Engineer: The site on our target, an ArsR family transcriptional regulator from Hyphomicrobiales, is a largely helical surface where aromatic and aliphatic side chains lie beside charged ones. How does a binder cover the greasy parts without paying too much to strip water from the charges?

The target sequence is: MVENDIFRALADPTRRAIFEKLATGAMNASALREGMAISQPAMSQHLSVLRGAGLVREERQGRFVNYEVDPEGLAQIAQWLAKYRAYWPARIDALRDLLKGMDQ

The starting minibinder, 65 residues long, is: SAEGLTPEEKRERIRHVVQLEFIRILDAAMDAQAEGLSDEEVGERASEAERRARRAVRRKIRELQ

Predicted starting complex, target first:
């Protein structure tokens, strides 16, 4: 199941940190490694797991490969969070309220 | 408005903040599960993170306007 793959991929704190960096913008593997104590082969393995889970996709620009957050992966995370929110005392449409601020 | 940014650049900056904050909500839920908390407690932790996320996004929108 794709949902199970996503949670397995993100159970590793290092993979979550990589995913967080990519949330700020697309970048190549060398840029991702900056500030992380991760070897190039280990980063390649982490990216392969994230890509296999549908969380990250490759974007080729000539001979360079950039990685970026896959919108479908984010949609699945959002769906999971929405289902999970059914257990919370405050069922909140606050994201819609924030988006109203963007439409002014 | 933010100095020198086009409307599209502003939207991209906001989109990145929203993406990061969604991941932080996921982090809170997964960390709570790893602690062995009940589903209700996990939900409370994720709800707190979601409230923080909404404030962070609103702050970013104000900064760019």
């Amino acid at each position: 199941m794709v949902e199970n793959d996503i949670f397995r991929a993100l159970a590793d704190p290092t993979r979550r940190a990589i995913f967080e960096k990519l949330a700020t913008g697309a970048m190549n593997a060398s840029a991702l490694r900056e500030g992380m104590a991760i070897s190039q082969p280990a980063m390649s393995q982490h990216l392969s797991v994230l890509r296999g889970a549908g969380l990250v996709r490759e974007e080729r620009q000539g001979r360079f490969v950039n990685y970026e957050v896959d919108p479908e992966g984010l949609a699945q995370i959002a769906q999971w969070l929405a289902k999970y929110r059914a257990y919370w005392p405050a069922r909140i449409d606050a994201l819609r309220d924030l988006l109203k601020g963007m439409d002014q | 408005s933010a100095e020198g940014l086009t409307p599209e650049e502003k939207r991209e900056r906001i989109r990145h903040v929203v993406q990061l904050e969604f991941i932080r909500i996921l982090d809170a839920a997964m960390d709570a599960q790893a602690e062995g908390l009940s589903d209700e407690e996990v939900g409370e932790r994720a709800s707190e993170a979601e409230r923080r996320a909404r404030r962070a996004v609103r702050r970013k929108i104000r900064e760019l306007q």

Analyst: Every structure and outcome here is computed, so better and worse refer to predictions and never to measured affinities. In the starting model, the binder's first helix lays Phe22, Ile23, Leu26 and Met30 against nonpolar target residues, while its Asp27 and Asp31 pair with target Arg16. Its second helix covers target Tyr84 and Trp88. Each variant is made from the incumbent, the best design so far, and compared with it.

Engineer: Is mutating binder Val42 to Ile predicted to weaken binding?

Analyst: No, predicted binding looks unaffected. This second-helix position rests against target Tyr84 with either side chain. Elsewhere, binder Gln19 loses its hydrogen bond to the backbone of target Ala23. The starting design remains the incumbent.

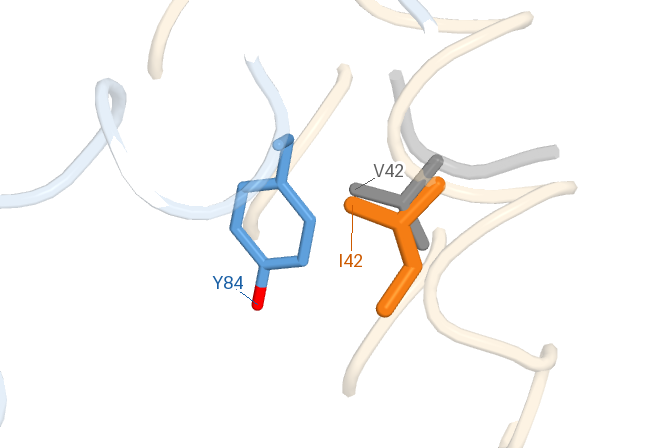
Binder Val42 to Ile beside target Tyr84, with the old side chain gray, the new one orange and the target blue. Throughout, dashed lines are the polar contacts of just the one model drawn; the text follows the consensus of the predictions, so the two can differ.

Engineer: Does the variant combining Leu26 to Ile and Met30 to Leu enhance modelled binding?

Analyst: No, it reduces modelled binding, and neither mutation is kept. On the first helix, Leu26 meets target Leu10, Ile77 and Trp80, while Met30 meets target Phe7, Leu10 and Ala11. The variant cannot be placed reliably. Both replacements are still hydrophobic, which suggests that shape matters, but their effects cannot be separated.

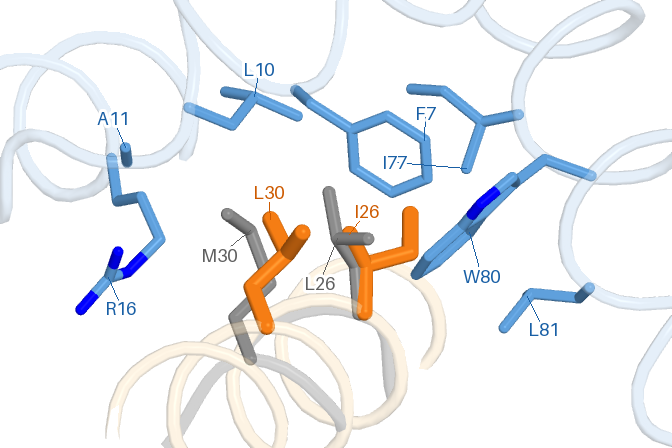
Binder Leu26 to Ile and Met30 to Leu, with target Phe7, Leu10, Ile77 and Trp80.

Engineer: I'm deciding whether to order the His16 to Tyr variant. Is it expected to bind better or worse than the incumbent?

Analyst: Neither, the prediction is about the same. His16, on the first helix, lies against target Thr24 and hydrogen-bonds to its backbone. The tyrosine variant's placement is uncertain, so the tie does not show that tyrosine does the same job. His16 stays.

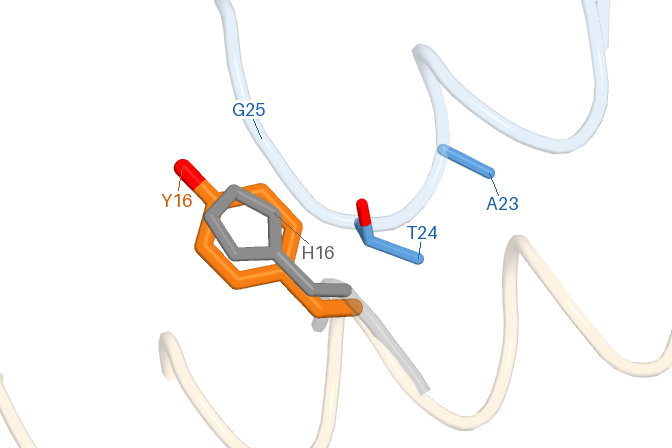
Binder His16 to Tyr near target Ala23, Thr24 and Gly25.

Engineer: Does Phe22 to Ala weaken predicted binding?

Analyst: Yes, it does in the model. The ring reaches from the first helix to target Ala78, Leu81 and Leu95, and without it no dependable arrangement emerges. A methyl group probably leaves too much of that nonpolar surface uncovered, so Phe22 is retained.

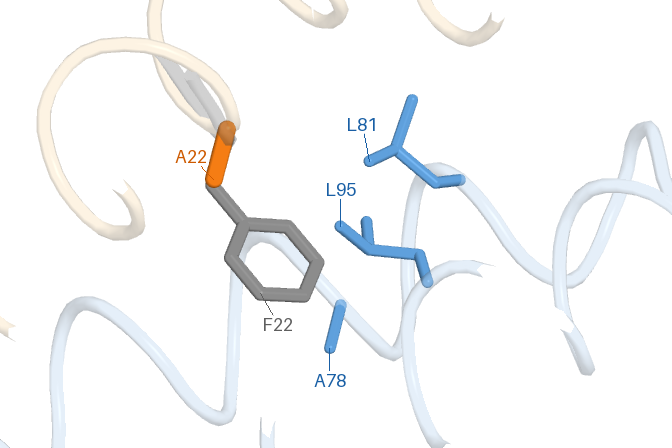
Binder Phe22 to Ala among target Ala78, Leu81 and Leu95.

Engineer: Does Leu26 to Ala together with Asp39 to Pro enhance computed binding?

Analyst: Yes, it enhances computed binding, and this variant becomes the incumbent. Ala26 only grazes target Ile77, Trp80 and Leu81, giving up leucine's packing. On the second helix, Pro39 settles against target Tyr84 and Tyr87, which aspartate hardly reaches. Binder Leu20, Ile23 and Ile25 gain contacts with target Ala23, Leu74 and Trp88 respectively, while binder Ile23 leaves target Glu20 and binder Met30 leaves target Ala11. Proline may suit aromatic faces better than a carboxylate does, and alanine may let the helix resettle, but neither can take the credit alone.

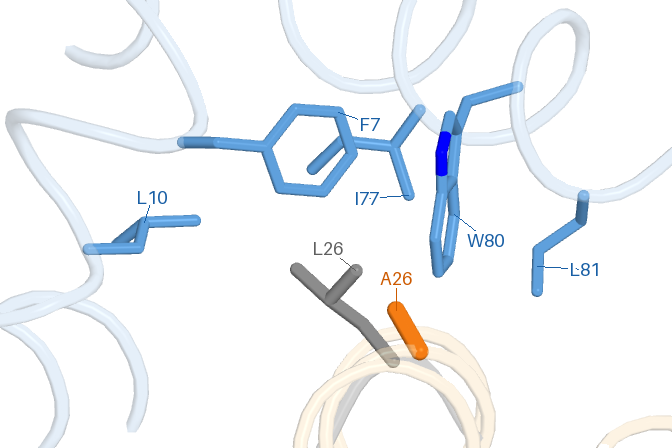
Binder Leu26 to Ala, with target Leu10, Ile77, Trp80 and Leu81.

Engineer: Suppose I order Pro39 to Trp. Is it predicted to bind better or worse?

Analyst: Far worse; predicted binding drops sharply. Proline fits against target Tyr84 and Tyr87, whereas the tryptophan variant has no trustworthy bound structure. The indole may be too bulky here, or the helix may miss proline's constrained backbone. Pro39 stays.

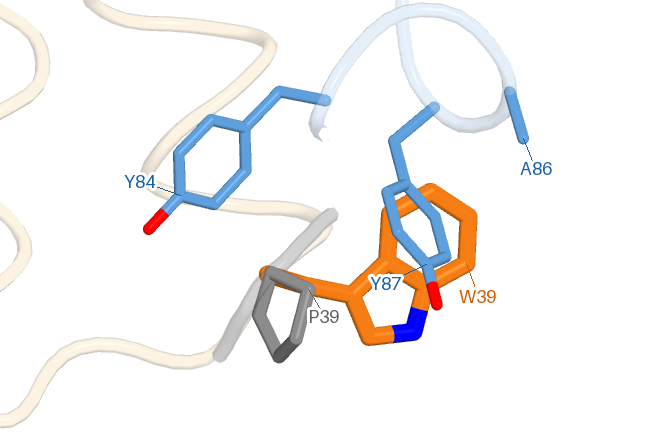
Binder Pro39 to Trp, overlaid on the earlier design's pose, near target Tyr84, Ala86 and Tyr87.

Engineer: Does Pro39 to Tyr weaken binding in the model?

Analyst: Yes, modelled binding weakens, so proline remains. Tyrosine still meets target Tyr84 and Tyr87, and adds packing and a backbone hydrogen bond with target Lys83. Binder Ile25 gains target Leu81, while binder Gln19 loses its packing against target Ala23. These contacts do not readily explain the drop, though both aromatic replacements fit a preference for proline's compactness or rigidity.

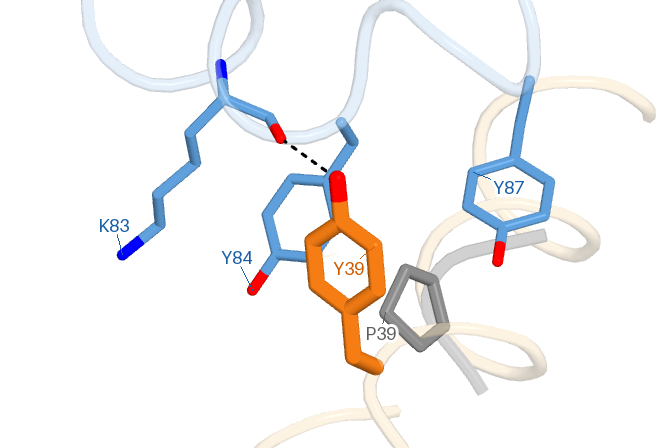
Binder Pro39 to Tyr beside target Lys83, Tyr84 and Tyr87.

Engineer: Does the variant with His16 to Asn and Met30 to Asp enhance predicted binding?

Analyst: No, it greatly reduces predicted binding and is set aside. In the incumbent, His16 holds the backbone of target Thr24 and touches Gly25 beside it, while Met30 lies among target Phe7, Leu10 and Trp80. The new contacts are unresolved. Burying a carboxylate in that greasy patch is probably costly, although losing histidine may contribute.

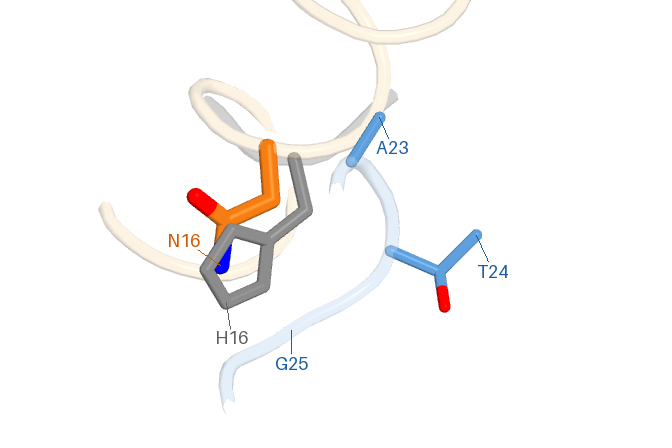
Binder His16 to Asn, overlaid on the earlier design's pose, near target Ala23, Thr24 and Gly25.

Engineer: I'm considering Val42 to Ile on the present incumbent. Is the prediction better or worse?

Analyst: Better; predicted binding improves, and Ile42 is carried forward. Either residue contacts target Tyr84, and binder Gln19 loses its packing against target Ala23, so the contacts leave the gain unexplained. Since the same mutation is neutral in the starting design, its value seems to depend on Ala26, Pro39 or both.

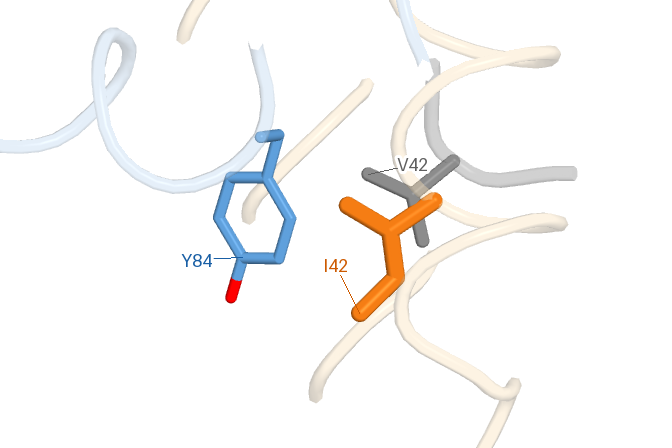
Binder Val42 to Ile next to target Tyr84.

Engineer: Do Leu20 to Ile and Glu44 to Phe together weaken computed binding?

Analyst: Yes, computed binding weakens, and both are dropped. First-helix Leu20 touches target Glu20 and Ala23, while isoleucine keeps only the latter. Binder Glu50 also loses target Arg91. Position 44, on the second helix, has no persistent target contact in either form. That makes position 20 the more direct suspect, but an indirect effect of Phe44 is possible.

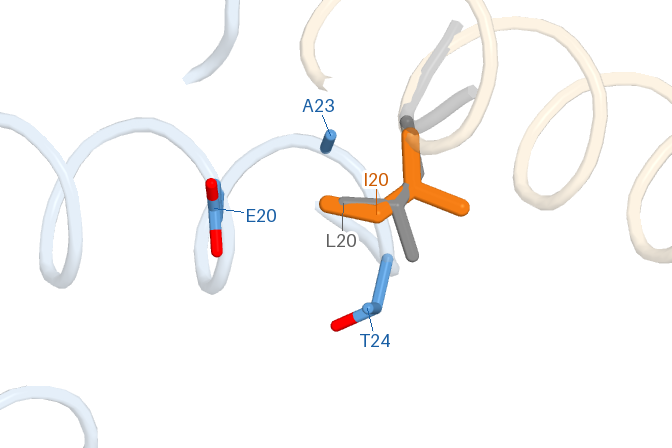
Binder Leu20 to Ile, with target Glu20, Ala23 and Thr24.

Engineer: Is the Ser47 to Arg variant expected to enhance binding?

Analyst: No, expected binding falls steeply, so serine stays. From the second helix, Ser47 leans on target Trp88 and hydrogen-bonds to target Arg91. Arginine keeps the tryptophan contact but loses that bond, and a long cation may be unwelcome near another arginine. Binder Phe22 gains target Ile92, and binder Arg51 is no longer close to target Arg91, but these changes evidently do not compensate.

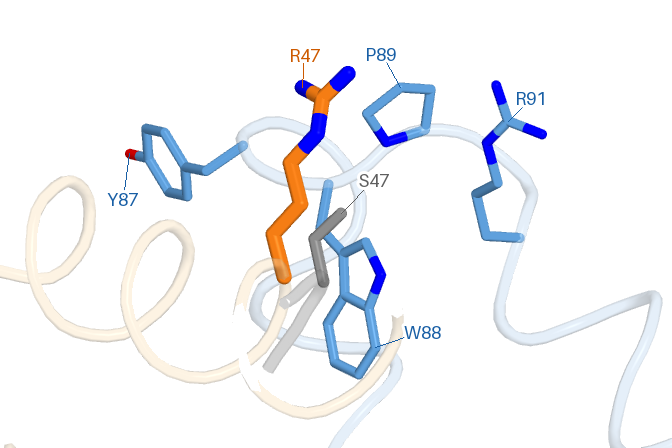
Binder Ser47 to Arg near target Tyr87, Trp88, Pro89 and Arg91.

Engineer: If I order Ile14 to Phe with Ile23 to Lys, should I expect better or worse binding?

Analyst: Much worse, by prediction, so the incumbent stands. Both sit on the first helix, Ile14 against target Met102 and Ile23 against target Phe19 and Leu74. No convincing complex emerges for the variant. Lysine's charge in a nonpolar patch is a plausible cause, though the added bulk at position 14 cannot be excluded.

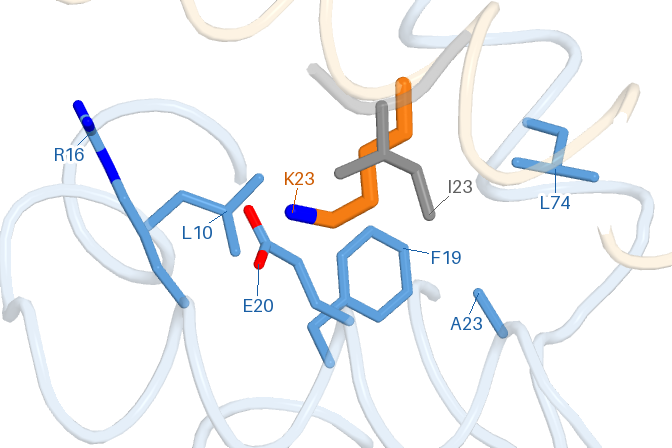
Binder Ile23 to Lys, overlaid on the earlier design's pose, with target Phe19, Glu20 and Leu74.

Engineer: Does Gln33 to Arg plus Glu50 to Lys weaken modelled binding?

Analyst: Yes, modelled binding weakens severely, and neither is adopted. First-helix Gln33 only brushes target Phe7, Trp80 and Tyr84, while second-helix Glu50 lies against target Trp88 and Arg91. The variant's position is uncertain. Lysine might repel that arginine, or Arg33 might crowd the aromatic residues.

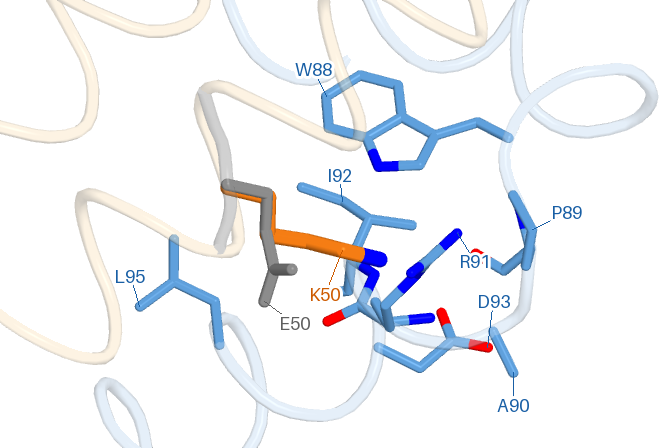
Binder Glu50 to Lys, overlaid on the earlier design's pose, near target Trp88 and Arg91.

Engineer: Does the variant with Arg15 to Ile and Ser47 to Ala enhance predicted binding?

Analyst: No, it reduces predicted binding by a wide margin and is discarded. First-helix position 15 trades a glancing contact with target Met102 for one with target Leu99. Ala47 touches target Trp88 and Pro89 but lacks the hydroxyl that bonds to target Arg91. Both replacements of Ser47 lose that bond, suggesting it matters in this incumbent, though here Ile15 may share the blame.

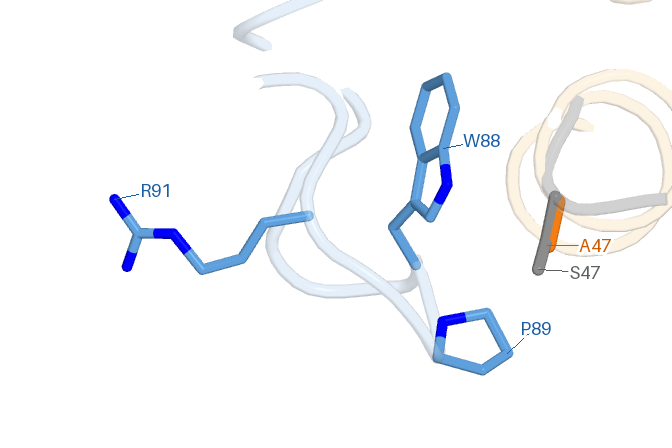
Binder Ser47 to Ala beside target Trp88, Pro89 and Arg91.

Engineer: I'm weighing an order for Leu20 to Met. Is computed binding better or worse?

Analyst: Far worse; computed binding drops heavily. Leucine covers target Glu20 and Ala23, and the methionine variant cannot be positioned with any assurance. Taken with the isoleucine variant, this hints that leucine's particular shape matters beyond its hydrophobicity. Leu20 stays.

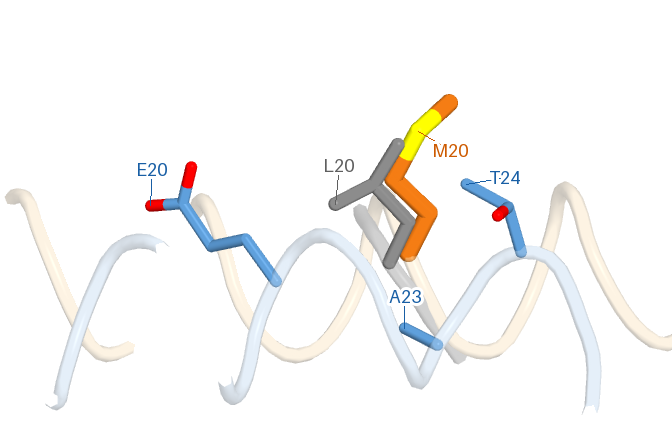
Binder Leu20 to Met near target Glu20, Ala23 and Thr24.

Engineer: Does Asp27 to Phe weaken predicted binding?

Analyst: No, it greatly strengthens predicted binding, giving a new incumbent. On the first helix, Asp27 forms a salt bridge with target Arg16 but also sits near the negative charge of target Glu20. Phenylalanine lies against both and against target Leu10, and binder Gln19 gains packing with target Ala23 and Val69. The ring probably removes a repulsion while covering the hydrocarbon stems of the charged side chains. Target Arg16 still has a salt-bridge partner in binder Asp31.

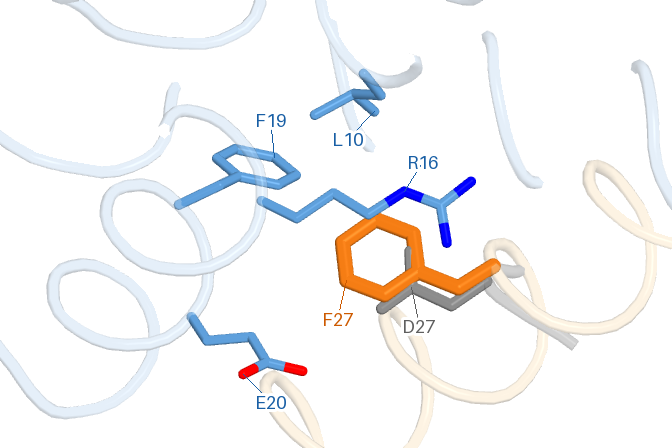
Binder Asp27 to Phe among target Leu10, Arg16, Phe19 and Glu20.

Engineer: Does combining Phe27 to Leu with Ile61 to Leu enhance modelled binding?

Analyst: No, it reduces modelled binding, and neither is kept. Leu27 reaches target Leu10, Arg16 and Glu20, just as phenylalanine does. Second-helix position 61 makes no stable target contact before or after. A broad ring may cover the same partners more fully, but this pair of mutations does not isolate that effect.

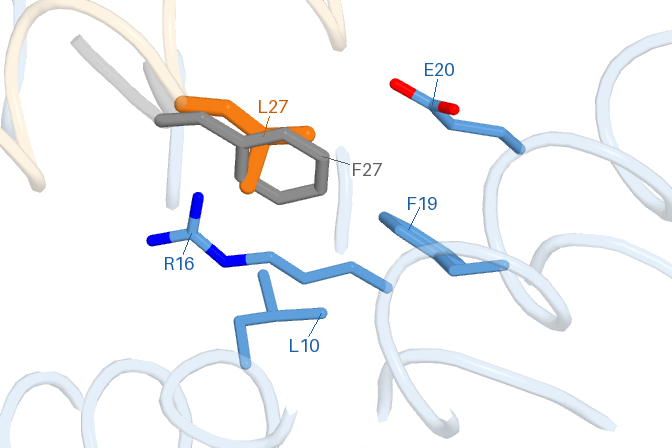
Binder Phe27 to Leu among target Leu10, Arg16, Phe19 and Glu20.

Engineer: Before I order Ile23 to Phe, is it predicted to bind better or worse than the incumbent?

Analyst: Worse; predicted binding drops, so Ile23 stays. The ring keeps isoleucine's contacts with target Phe19 and Leu74 and adds target Ala23 and Val69. However, binder His16 loses target Gly25, and binder Leu20 loses target Ala23. The larger side chain may win its contacts by displacing its neighbours.

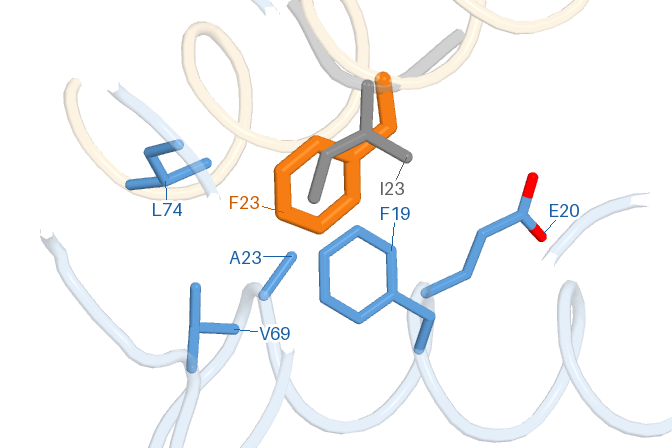
Binder Ile23 to Phe, with target Phe19, Ala23, Val69 and Leu74.

Engineer: Does Ile42 to Tyr weaken computed binding?

Analyst: Yes, it does in the prediction, and isoleucine is retained. Tyrosine exchanges target Tyr84 for target Tyr87 and Trp88. Binder Ala29 gains target Trp88, but binder Pro39 loses target Tyr84 and binder Glu40 loses target Tyr87. The added bulk seems to disturb the second helix's fit on these rings.

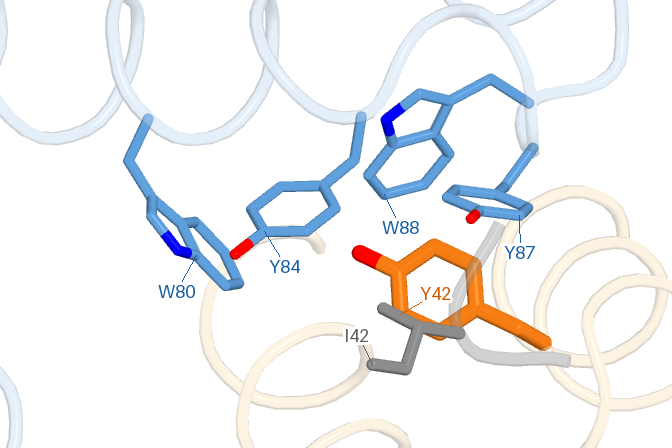
Binder Ile42 to Tyr near target Trp80, Tyr84, Tyr87 and Trp88.

Engineer: Which design comes out best overall?

Analyst: The one carrying Leu26 to Ala, Asp27 to Phe, Asp39 to Pro and Val42 to Ile. It is predicted to bind far better than the start, and its interface is modelled with confidence.

Its sequence is: SAEGLTPEEKRERIRHVVQLEFIRIAFAAMDAQAEGLSPEEIGERASEAERRARRAVRRKIRELQ

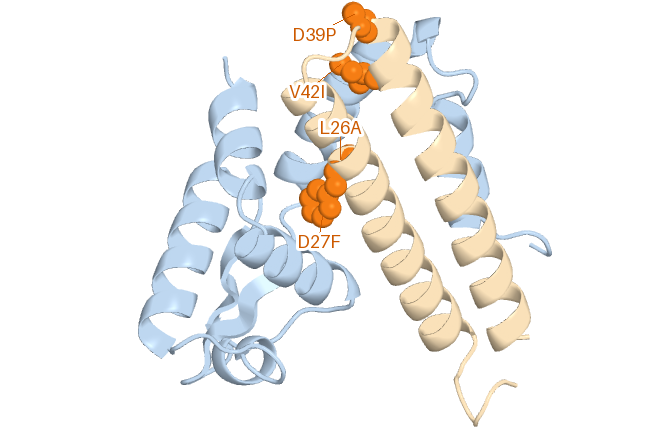
The whole final complex, with the target pale blue, the binder pale orange and the side chains that differ from the start as orange spheres.

Engineer: What does this target want from a binder?

Analyst: On the binder's first helix, the predictions favor a nonpolar face of particular shapes: leucine at 20, a ring at 22 against target Ala78 and Leu81, isoleucine at 23 against target Phe19 and Leu74, and methionine at 30 against target Phe7, Leu10 and Trp80. The clearest single gain is phenylalanine at 27, spanning target Leu10, Arg16 and Glu20. Polar contacts border this face, with binder His16 and Gln19 bonding to the target backbone, and binder Arg24 and Asp31 pairing with target Glu20 and Arg16 respectively.

On the second helix, they favor compact Pro39 and Ile42 against target Tyr84, in a design that also has Ala26, and Ser47 and Glu50 against target Trp88. Serine's hydrogen bond to target Arg91 is absent from the final model, so that explanation remains tentative.

They disfavor aromatic residues at binder positions 23, 39 and 42, alanine at 22, methionine at 20 and arginine at 47. Charges at 23 or 30 and lysine at 50 also look risky, although that evidence comes only from paired mutations. Extra contacts at one position are a poor guide when its neighbours lose theirs.